Q: The target is a bacterial pyruvate/ketoisovalerate oxidoreductase catalytic domain-containing protein.

Target sequence: MRARTEILASGFGGQGVVRLGQILGEAAVKQGYRVSMLKSHGTEMRGGYVRSQVVMSKEAIDSPIVESPDFFVALSLAAYKAFKHQVKDGIILYDPAFVDEIDESLPCEQRPVPAKDICVEKLGKPVFANTLFLGVLSSIVEELDQDVVLESILHLIPKYHEENIKAFQIGCSLFADK

Starting minibinder sequence: QSELTLEQEKDIFELVFEILELVKSKSFTEEEKAKKFEKKRDAFAKKVKVPKEVKRKLQRFFNNFLKENTEFIVFEN

Here is the predicted structure of the unmutated complex.
């Protein structure tokens, strides 16, 4: 397990980017990690992004900046283009409904997570896509406990618990080894 | 692996809040903000005795905050 884990999430306003970071931060602190979060909106007009930078660490945090994301959740093409080069040895998780072209020359692993389309098909609404991404993160980020992340989802998202549980479970199983 | 203490983390986080307040100020030009940041950074590094890597990270922090409207959230157990 890493001593420090850096998670970047970015997309449009309204895609739950800030909420995703808050849930990760609450879950990580409940597990005893040191945690910090930056939430940001681009100051340049029509970069059109929101981003969450979450740092979780077993030890003292020396900077809240995510400079080399271990995991980058990309929810829009603008966000993907803005931050794709920051990922070195990490993984980019992107929603192909919004990131409809990728740079295959990047040395990092890139995984499509069709969270919006799955949530529309299985749950009737796209609003659960961020919860599906939290499921994916909980299954691939060794430092995250799936039960604690789900508890934080249900605490911070007070409505549609059944749909959020289903979205989370779908995310947890998307890349699970059997 | 960081060699920081939890007290040094607290000091770094307090500086982060101060830098955000500076960046968001409407009382200073960008050049004035840069000079004020450099004074804060250098005074902090001298007082708190953080590794050189922390000082560099604080510079990147300031540069990023000039580009974005940022809020800092700290979680406590």
């Amino acid at each position: 397990m890493r001593a420090r884990t850096e998670i970047l999430a970015s997309g449009f306003g309204g895609q739950g980017v800030v909420r995703l970071g808050q849930i990760l931060g609450e879950a990580a602190v409940k597990q005893g990690y040191r945690v910090s979060m930056l939430k940001s909106h681009g100051t340049e007009m029509r970069g059109g992004y929101v981003r969450s930078q979450v740092v979780m660490s077993k030890e003292a945090i020396d900077s809240p900046i995510v400079e080399s994301p271990d995991f980058f959740v990309a929810l829009s093409l603008a966000a993907y283009k803005a931050f794709k080069h920051q990922v070195k040895d990490g993984i980019i998780l992107y929603d192909p409904a919004f990131v409809d072209e990728i740079d295959e020359s990047l040395p990092c692993e890139q995984r499509p997570v069709p969270a919006k389309d799955i949530c529309v098909e299985k749950l009737g609404k796209p609003v659960f896509a961020n919860t599906l991404f939290l499921g994916v993160l909980s299954s691939i980020v060794e430092e995250l406990d799936q039960d604690v992340v789900l508890e934080s989802i249900l605490h911070l998202i007070p409505k549609y618990h059944e749909e959020n549980i289903k979205a989370f479970q779908i995310g947890c199983s998307l890349f699970a080894d059997k | 692996q960081s060699e920081l203490t939890l007290e040094q983390e607290k000091d770094i986080f307090e500086l982060v809040f101060e830098i955000l307040e500076l960046v968001k100020s409407k009382s200073f030009t960008e050049e004035e903000k840069a000079k004020k940041f450099e004074k804060k950074r250098d005074a902090f590094a001298k007082k708190v005795k953080v590794p050189k890597e922390v000082k560099r990270k604080l510079q990147r922090f300031f540069n990023n905050f000039l580009k974005e409207n940022t809020e800092f959230i700290v979680f406590e157990n």

A: Every structure, gain, loss and neutral result here is a computational estimate, not a measurement.

Q: What comes of mutating the binder's asparagine 69 to aspartate?

A: Asn69, in the binder's strand, forms a backbone hydrogen bond with target His41. The mutation is predicted to improve binding, so this variant becomes the incumbent, the best design so far and the basis for further mutations. Asp69 keeps the same bond, and the contacts do not explain the gain.

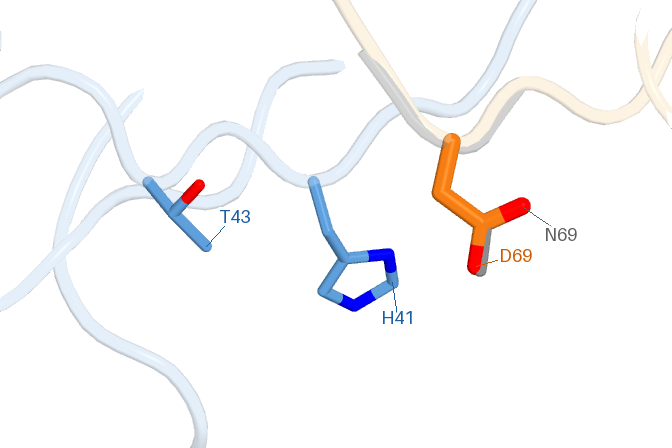
Asparagine 69 to aspartate, with the old side chain in gray, the new one in orange, and target His41 and Thr43 in blue. Only one of the repeated predictions is pictured each time, with dashes for its possible hydrogen bonds; some don't hold up in repeat predictions, and the text doesn't count them.

Q: What about glutamate 9 to arginine together with arginine 60 to serine?

A: Glu9, in the binder's first helix, forms a salt bridge with target Arg34, lies against Ala60 and Ile61, and hydrogen-bonds to the Ile61 backbone. Arg60, in the third helix, pairs with target Glu67. Predicted affinity decreases sharply, and the incumbent stays. Arg9 touches only target Asp62, and Ser60 has no lasting contact. Losing both salt bridges probably hurts, though the mutations cannot be judged separately.

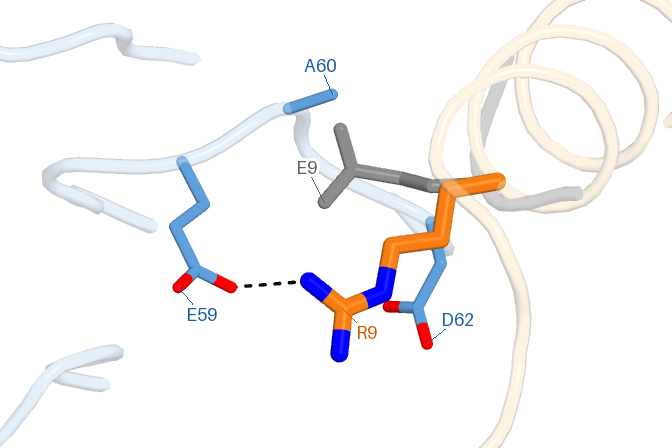
Glutamate 9 to arginine near target Glu59, Ala60 and Asp62, with the old binder overlaid on the new pose.

Q: How does phenylalanine 75 to lysine fare?

A: Phe75, in the binder's strand, nestles against Gln22, Gly25, Glu26 and Val29 of a target helix and Val35 and Met37 of a target strand. The variant is a far poorer predicted binder and is dropped. Lys75 only grazes target Val35, suggesting that a flexible, charged side chain cannot replace a ring on this largely nonpolar patch.

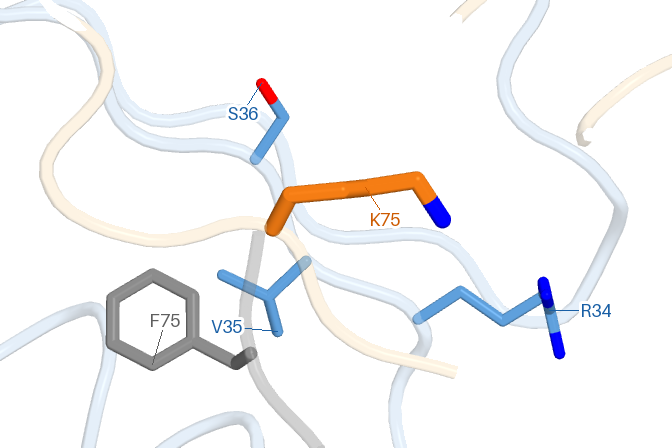
Phenylalanine 75 to lysine near target Arg34, Val35 and Ser36, with the old binder overlaid on the new pose.

Q: And lysine 57 to arginine, in the third helix?

A: Lys57 rests against target Asp62 and forms a salt bridge with it. The mutation is predicted to impair binding, so lysine stays. Arg57 bridges to both Asp62 and Glu67 of the target but no longer packs against Asp62. Fit may matter more here than an extra charge pair.

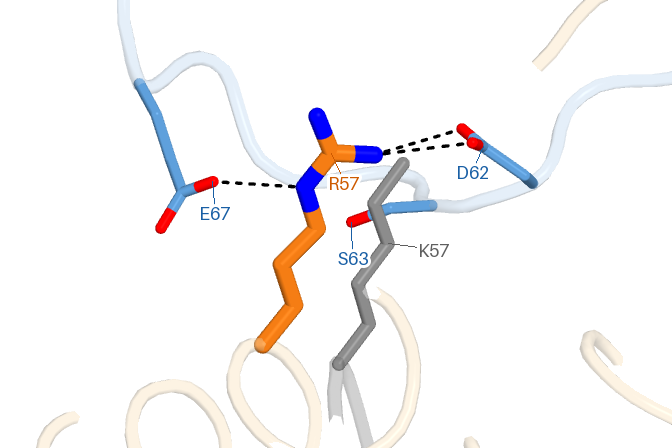
Lysine 57 to arginine, with target Asp62, Ser63 and Glu67.

Q: What happens with glutamate 71 to methionine plus phenylalanine 72 to tyrosine?

A: Both sit in the binder's strand. Glu71 holds target Lys39 through a backbone hydrogen bond and a salt bridge, while Phe72 touches target Ser36, Leu38 and Pro64. The predicted loss is large, and neither mutation is kept. The variant cannot be placed reliably on the target, so there are no new contacts to interpret.

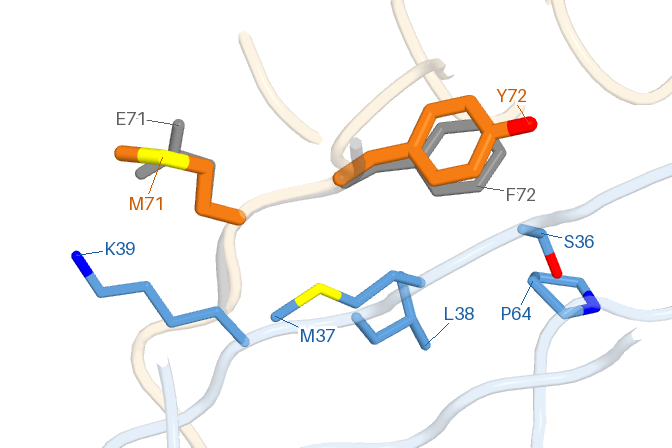
Phenylalanine 72 to tyrosine and glutamate 71 to methionine, with target Ser36, Leu38, Lys39 and Pro64.

Q: What does phenylalanine 72 to arginine do on its own?

A: It removes the ring lying against target Ser36, Leu38 and Pro64, and is predicted to be strongly deleterious. Arg72 merely brushes target Met37 and Leu38, and the binder's Leu4 and Leu6 lose contacts too. A charge probably suits this mostly nonpolar site poorly. Phe72 remains.

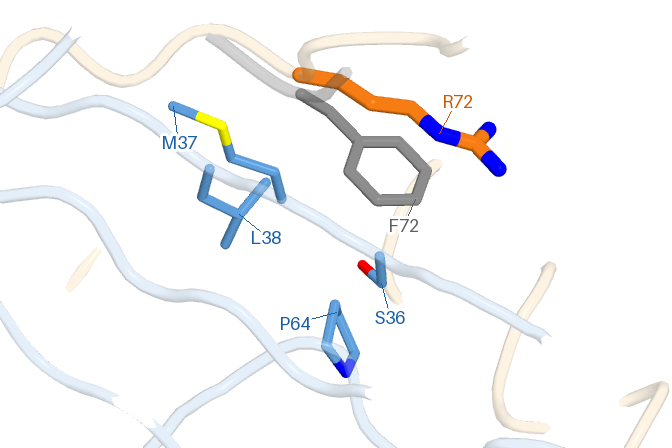
Phenylalanine 72 to arginine, with target Ser36, Met37, Leu38 and Pro64.

Q: How about glutamate 9 to aspartate?

A: Glu9 reaches target Arg34, Ala60 and Ile61. Predicted affinity decreases, and the incumbent holds. Asp9 retains the salt bridge and the Ala60 contact but loses Ile61, including the hydrogen bond to its backbone. With the charge unchanged, glutamate's extra length seems to be what counts.

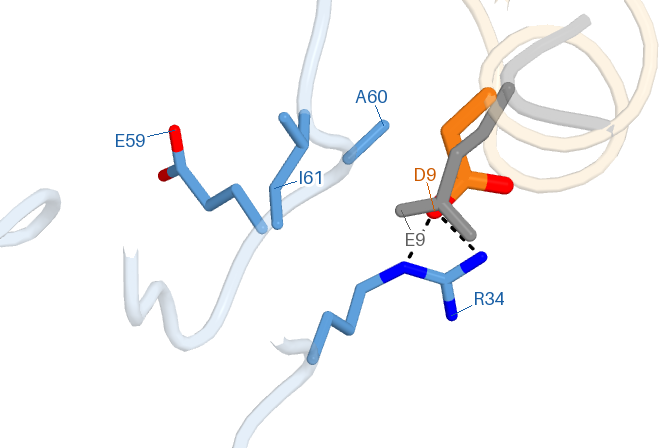
Glutamate 9 to aspartate, with target Arg34, Glu59, Ala60 and Ile61.

Q: What if glutamate 68 to aspartate is combined with glutamate 71 to methionine?

A: Glu68, in the loop before the binder's strand, touches target Ser40, hydrogen-bonds to Tyr49 and forms a salt bridge with Arg51. Glu71 pairs with target Lys39. This is a poorer predicted binder and is set aside. Asp68 keeps only its salt bridge, while Met71 keeps the backbone bond and packing but loses the charge pair. Either change could be responsible.

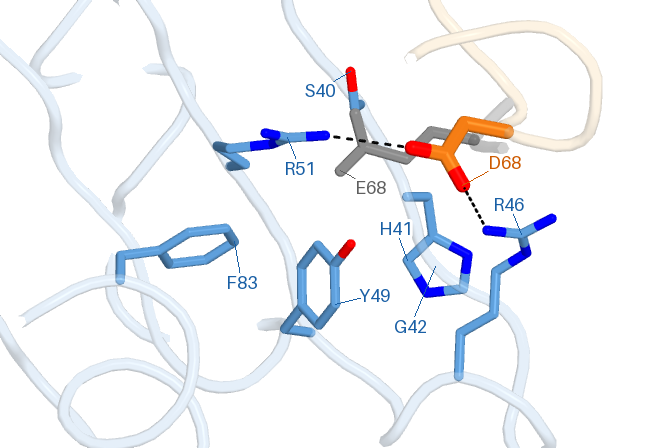
Glutamate 68 to aspartate, with target residues including Ser40, Tyr49 and Arg51.

Q: What is the effect of leucine 4 to isoleucine with arginine 60 to leucine?

A: Leu4, in the binder's opening loop, touches target Asp62, and Arg60 forms its salt bridge with target Glu67. The pair is predicted to be beneficial and joins Asp69 in the incumbent. Ile4 touches target Ala60 as well as Asp62, Leu60 lies against target Ile65 and Glu67, and binder Gln1 gains hydrogen bonds to target Arg4 and Asp62. These additions may outweigh the lost salt bridge, but neither mutation can be credited alone.

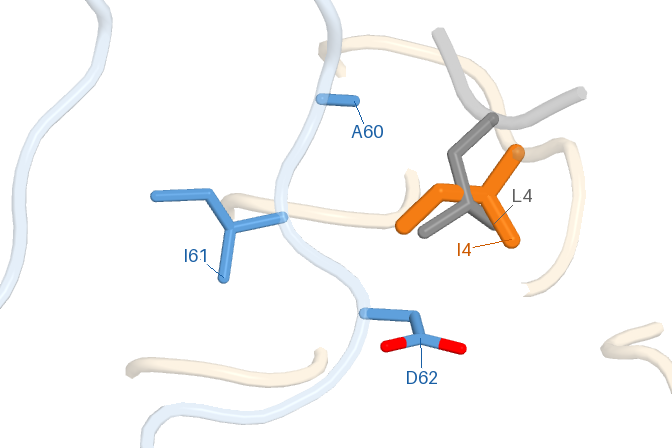
Leucine 4 to isoleucine, with target Ala60, Ile61 and Asp62.

Q: And glutamate 9 to proline?

A: In the new incumbent, Glu9 still engages target Arg34, Ala60 and Ile61. The mutation is predicted to impair binding severely and is discarded. Pro9 keeps only the Ala60 contact, and binder Gln1 loses target Arg4. Proline offers neither the salt bridge nor the side-chain hydrogen bond, and it may also distort the helix.

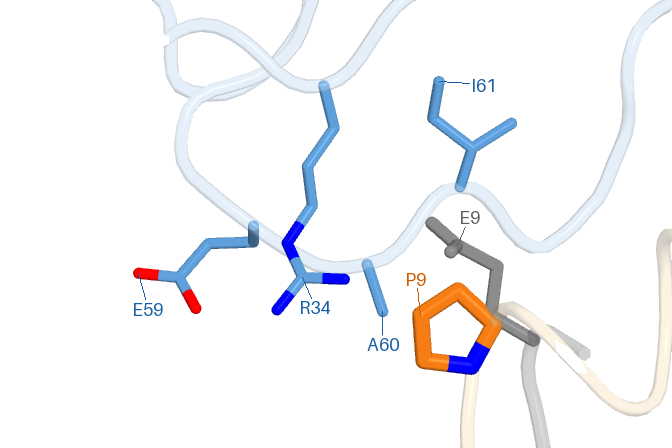
Glutamate 9 to proline, with target Arg34, Glu59, Ala60 and Ile61.

Q: Where does asparagine 64 to glutamine lead?

A: Asn64, in the binder's third helix, makes only glancing contact with target Arg51. The mutation is predicted to be neutral and is not carried forward. Gln64 skims target Arg51, Gln53 and Ile65, apparently too lightly to matter.

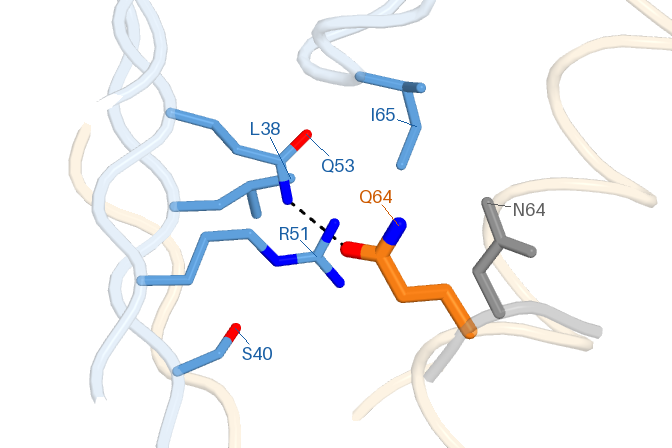
Asparagine 64 to glutamine, with target residues including Arg51, Gln53 and Ile65.

Q: What about valine 54 to threonine alongside glutamate 68 to asparagine?

A: Val54, in the third helix, scarcely reaches target Asp62. Glu68 hydrogen-bonds to target Ser40 and Tyr49 and pairs with Arg51. The result is a predicted loss, leaving the incumbent in place. Thr54 stays marginal, while Asn68 keeps only the Tyr49 bond. The reduced network at position 68 is a plausible cause, as with aspartate there, although neither variant isolates it.

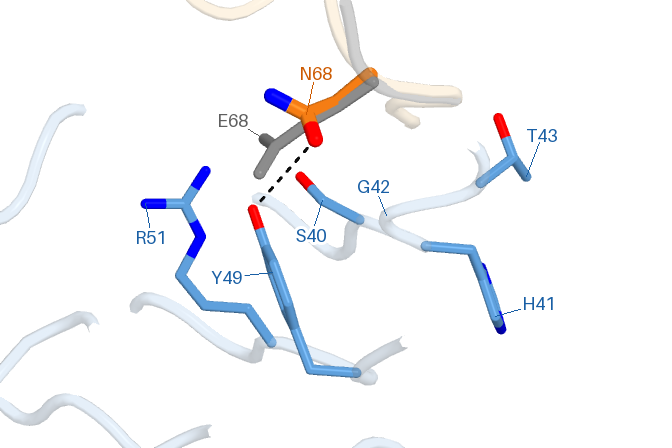
Glutamate 68 to asparagine, with target residues including Ser40, Tyr49 and Arg51.

Q: How do glutamate 9 to lysine and phenylalanine 75 to leucine fare together?

A: Glu9 holds target Arg34, Ala60 and Ile61, while Phe75 covers the target patch around Val29 and Met37 and bonds to the Val35 backbone. Predicted affinity decreases greatly, so both are dropped. The binder shifts, with Lys9 pairing with target Glu59 and Leu75 only brushing target Val35 and Ser36. Repulsion between Lys9 and target Arg34 may contribute, along with the missing ring.

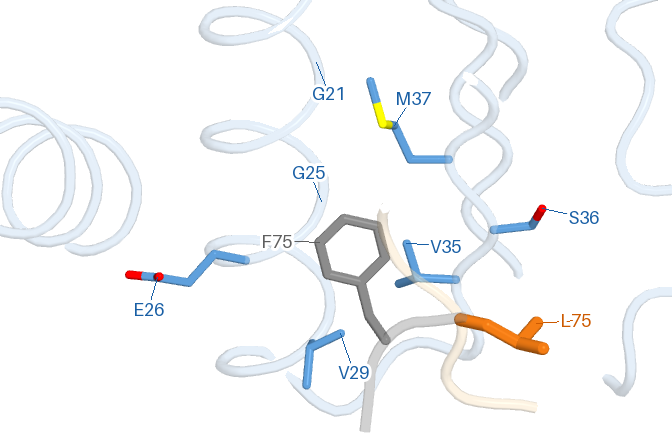
Phenylalanine 75 to leucine, with target residues including Val29, Val35, Ser36 and Met37.

Q: What comes of isoleucine 12 to phenylalanine with lysine 67 to asparagine?

A: Ile12, in the first helix, touches target Asp62, and Lys67, in the third, has no consistent partner. Predicted affinity is essentially unchanged, and the incumbent stays. Phe12 spreads across target Ile61 through Pro64, and Asn67 grazes target Thr43. Binder Ser2 gains contacts while Gln1 loses some, so the changes may cancel.

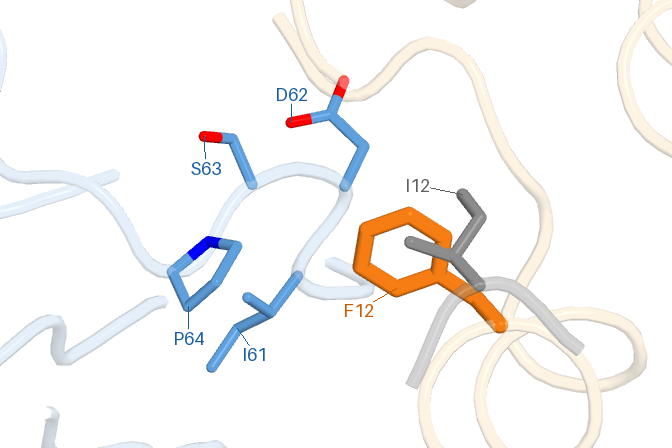
Isoleucine 12 to phenylalanine, with target Ile61, Asp62, Ser63 and Pro64.

Q: And arginine 56 to serine?

A: Arg56, in the third helix, forms a salt bridge with target Glu67. The mutation is predicted to be neutral and is not adopted. Ser56 makes no stable contact, but binder Lys57 switches its salt bridge from target Asp62 to Glu67, which may compensate.

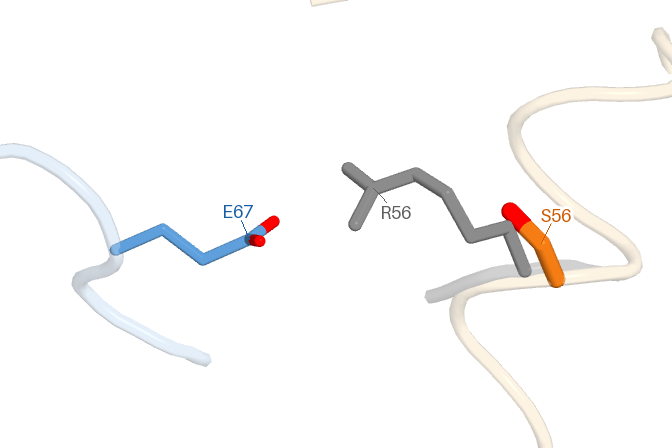
Arginine 56 to serine, with target Glu67.

Q: What happens with isoleucine 73 to lysine plus phenylalanine 75 to leucine?

A: Ile73, in the strand, bonds to the backbone of target Met37 and lies against Met37 and Lys39. Phe75 fills the patch around target Val29. The pair is predicted to be deleterious and is not kept. Both backbone bonds survive, but Lys73 loses its packing and Leu75 loses target Glu26 and Ser36. Thinner packing, or a positive charge near target Lys39, could explain the result.

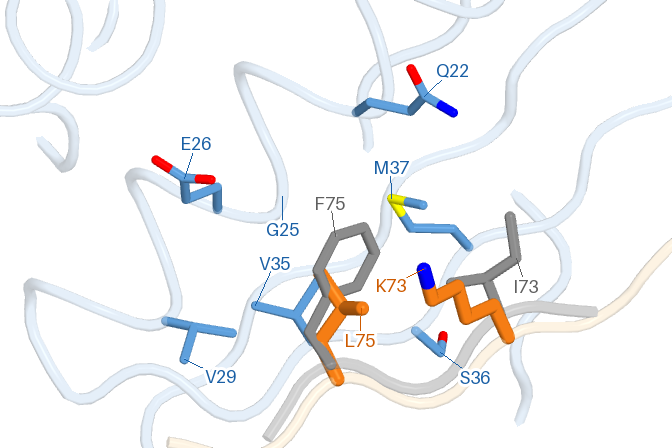
Phenylalanine 75 to leucine and isoleucine 73 to lysine, with target residues including Glu26, Val29, Val35 and Met37.

Q: What does isoleucine 73 to histidine do?

A: It replaces the side chain resting on target Met37 and Lys39, with no appreciable predicted gain or loss, so Ile73 stays. His73 retains the backbone bond to Met37 and the packing against Lys39, which appears to be enough.

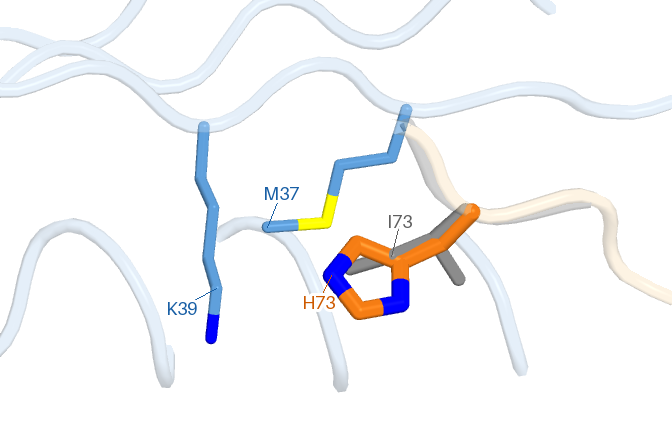
Isoleucine 73 to histidine, with target Met37 and Lys39.

Q: How about phenylalanine 61 to valine?

A: Phe61, in the third helix, touches target Leu38, Pro64 and Ile65. Predicted affinity increases, and the variant becomes the incumbent. Val61 keeps Pro64 and Ile65 but gives up Leu38. The smaller side chain may relieve crowding, though the contacts alone do not account for the gain.

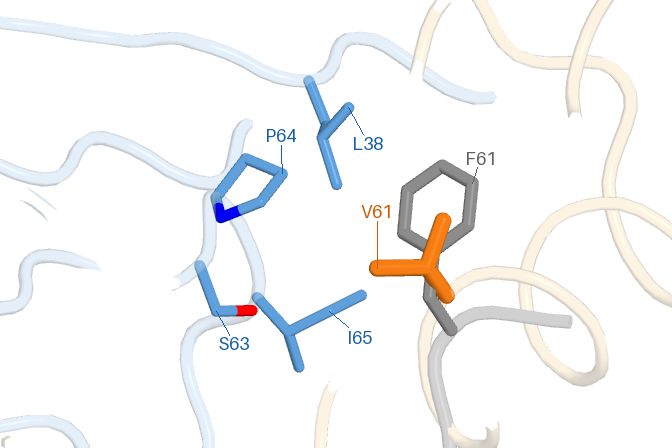
Phenylalanine 61 to valine, with target Leu38, Ser63, Pro64 and Ile65.

Q: Which design is best overall?

A: This incumbent, a far better predicted binder than the start, with a confidently modelled interface. It carries leucine 4 to isoleucine, arginine 60 to leucine, phenylalanine 61 to valine and asparagine 69 to aspartate.

Final sequence: QSEITLEQEKDIFELVFEILELVKSKSFTEEEKAKKFEKKRDAFAKKVKVPKEVKRKLQLVFNNFLKEDTEFIVFEN

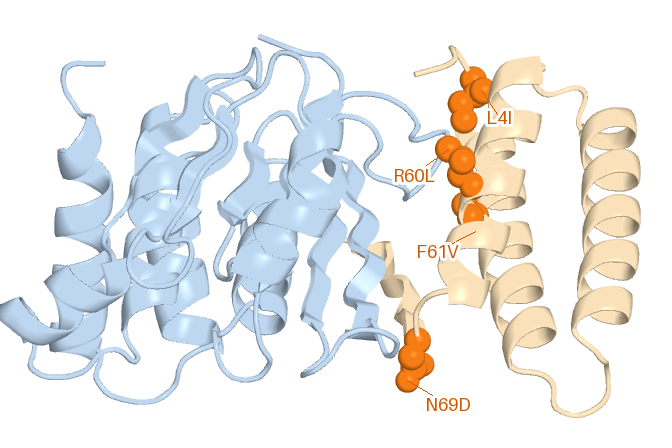
The final complex, with the target in pale blue, the binder in pale orange and the side chains that differ from the start as orange spheres.

Q: What does this target want from a binder?

A: The predictions favor a binder strand whose backbone pairs with target Val35, Met37, Lys39 and His41, with phenylalanine at binder position 72 against target Leu38 and Pro64, and at 75 against the patch around target Val29. They favor glutamate at binder position 9, which has both the charge for target Arg34 and the reach for the Ile61 backbone. Glutamates at binder positions 68 and 71, facing target Arg51 and Lys39, also look useful, though that evidence comes from paired mutations.

Near target Pro64 and Ile65, the predictions favor modest nonpolar side chains: valine at binder position 61 and, in combination with isoleucine at 4, leucine at 60. Aspartate is preferred to asparagine at 69, while 12, 56, 64 and 67 tolerate the substitutions tried, and 73 accepts histidine. The predictions argue against positive charges at 72 or 75, arginine at 57, and anything that shortens Glu9, reverses its charge or puts proline in its place.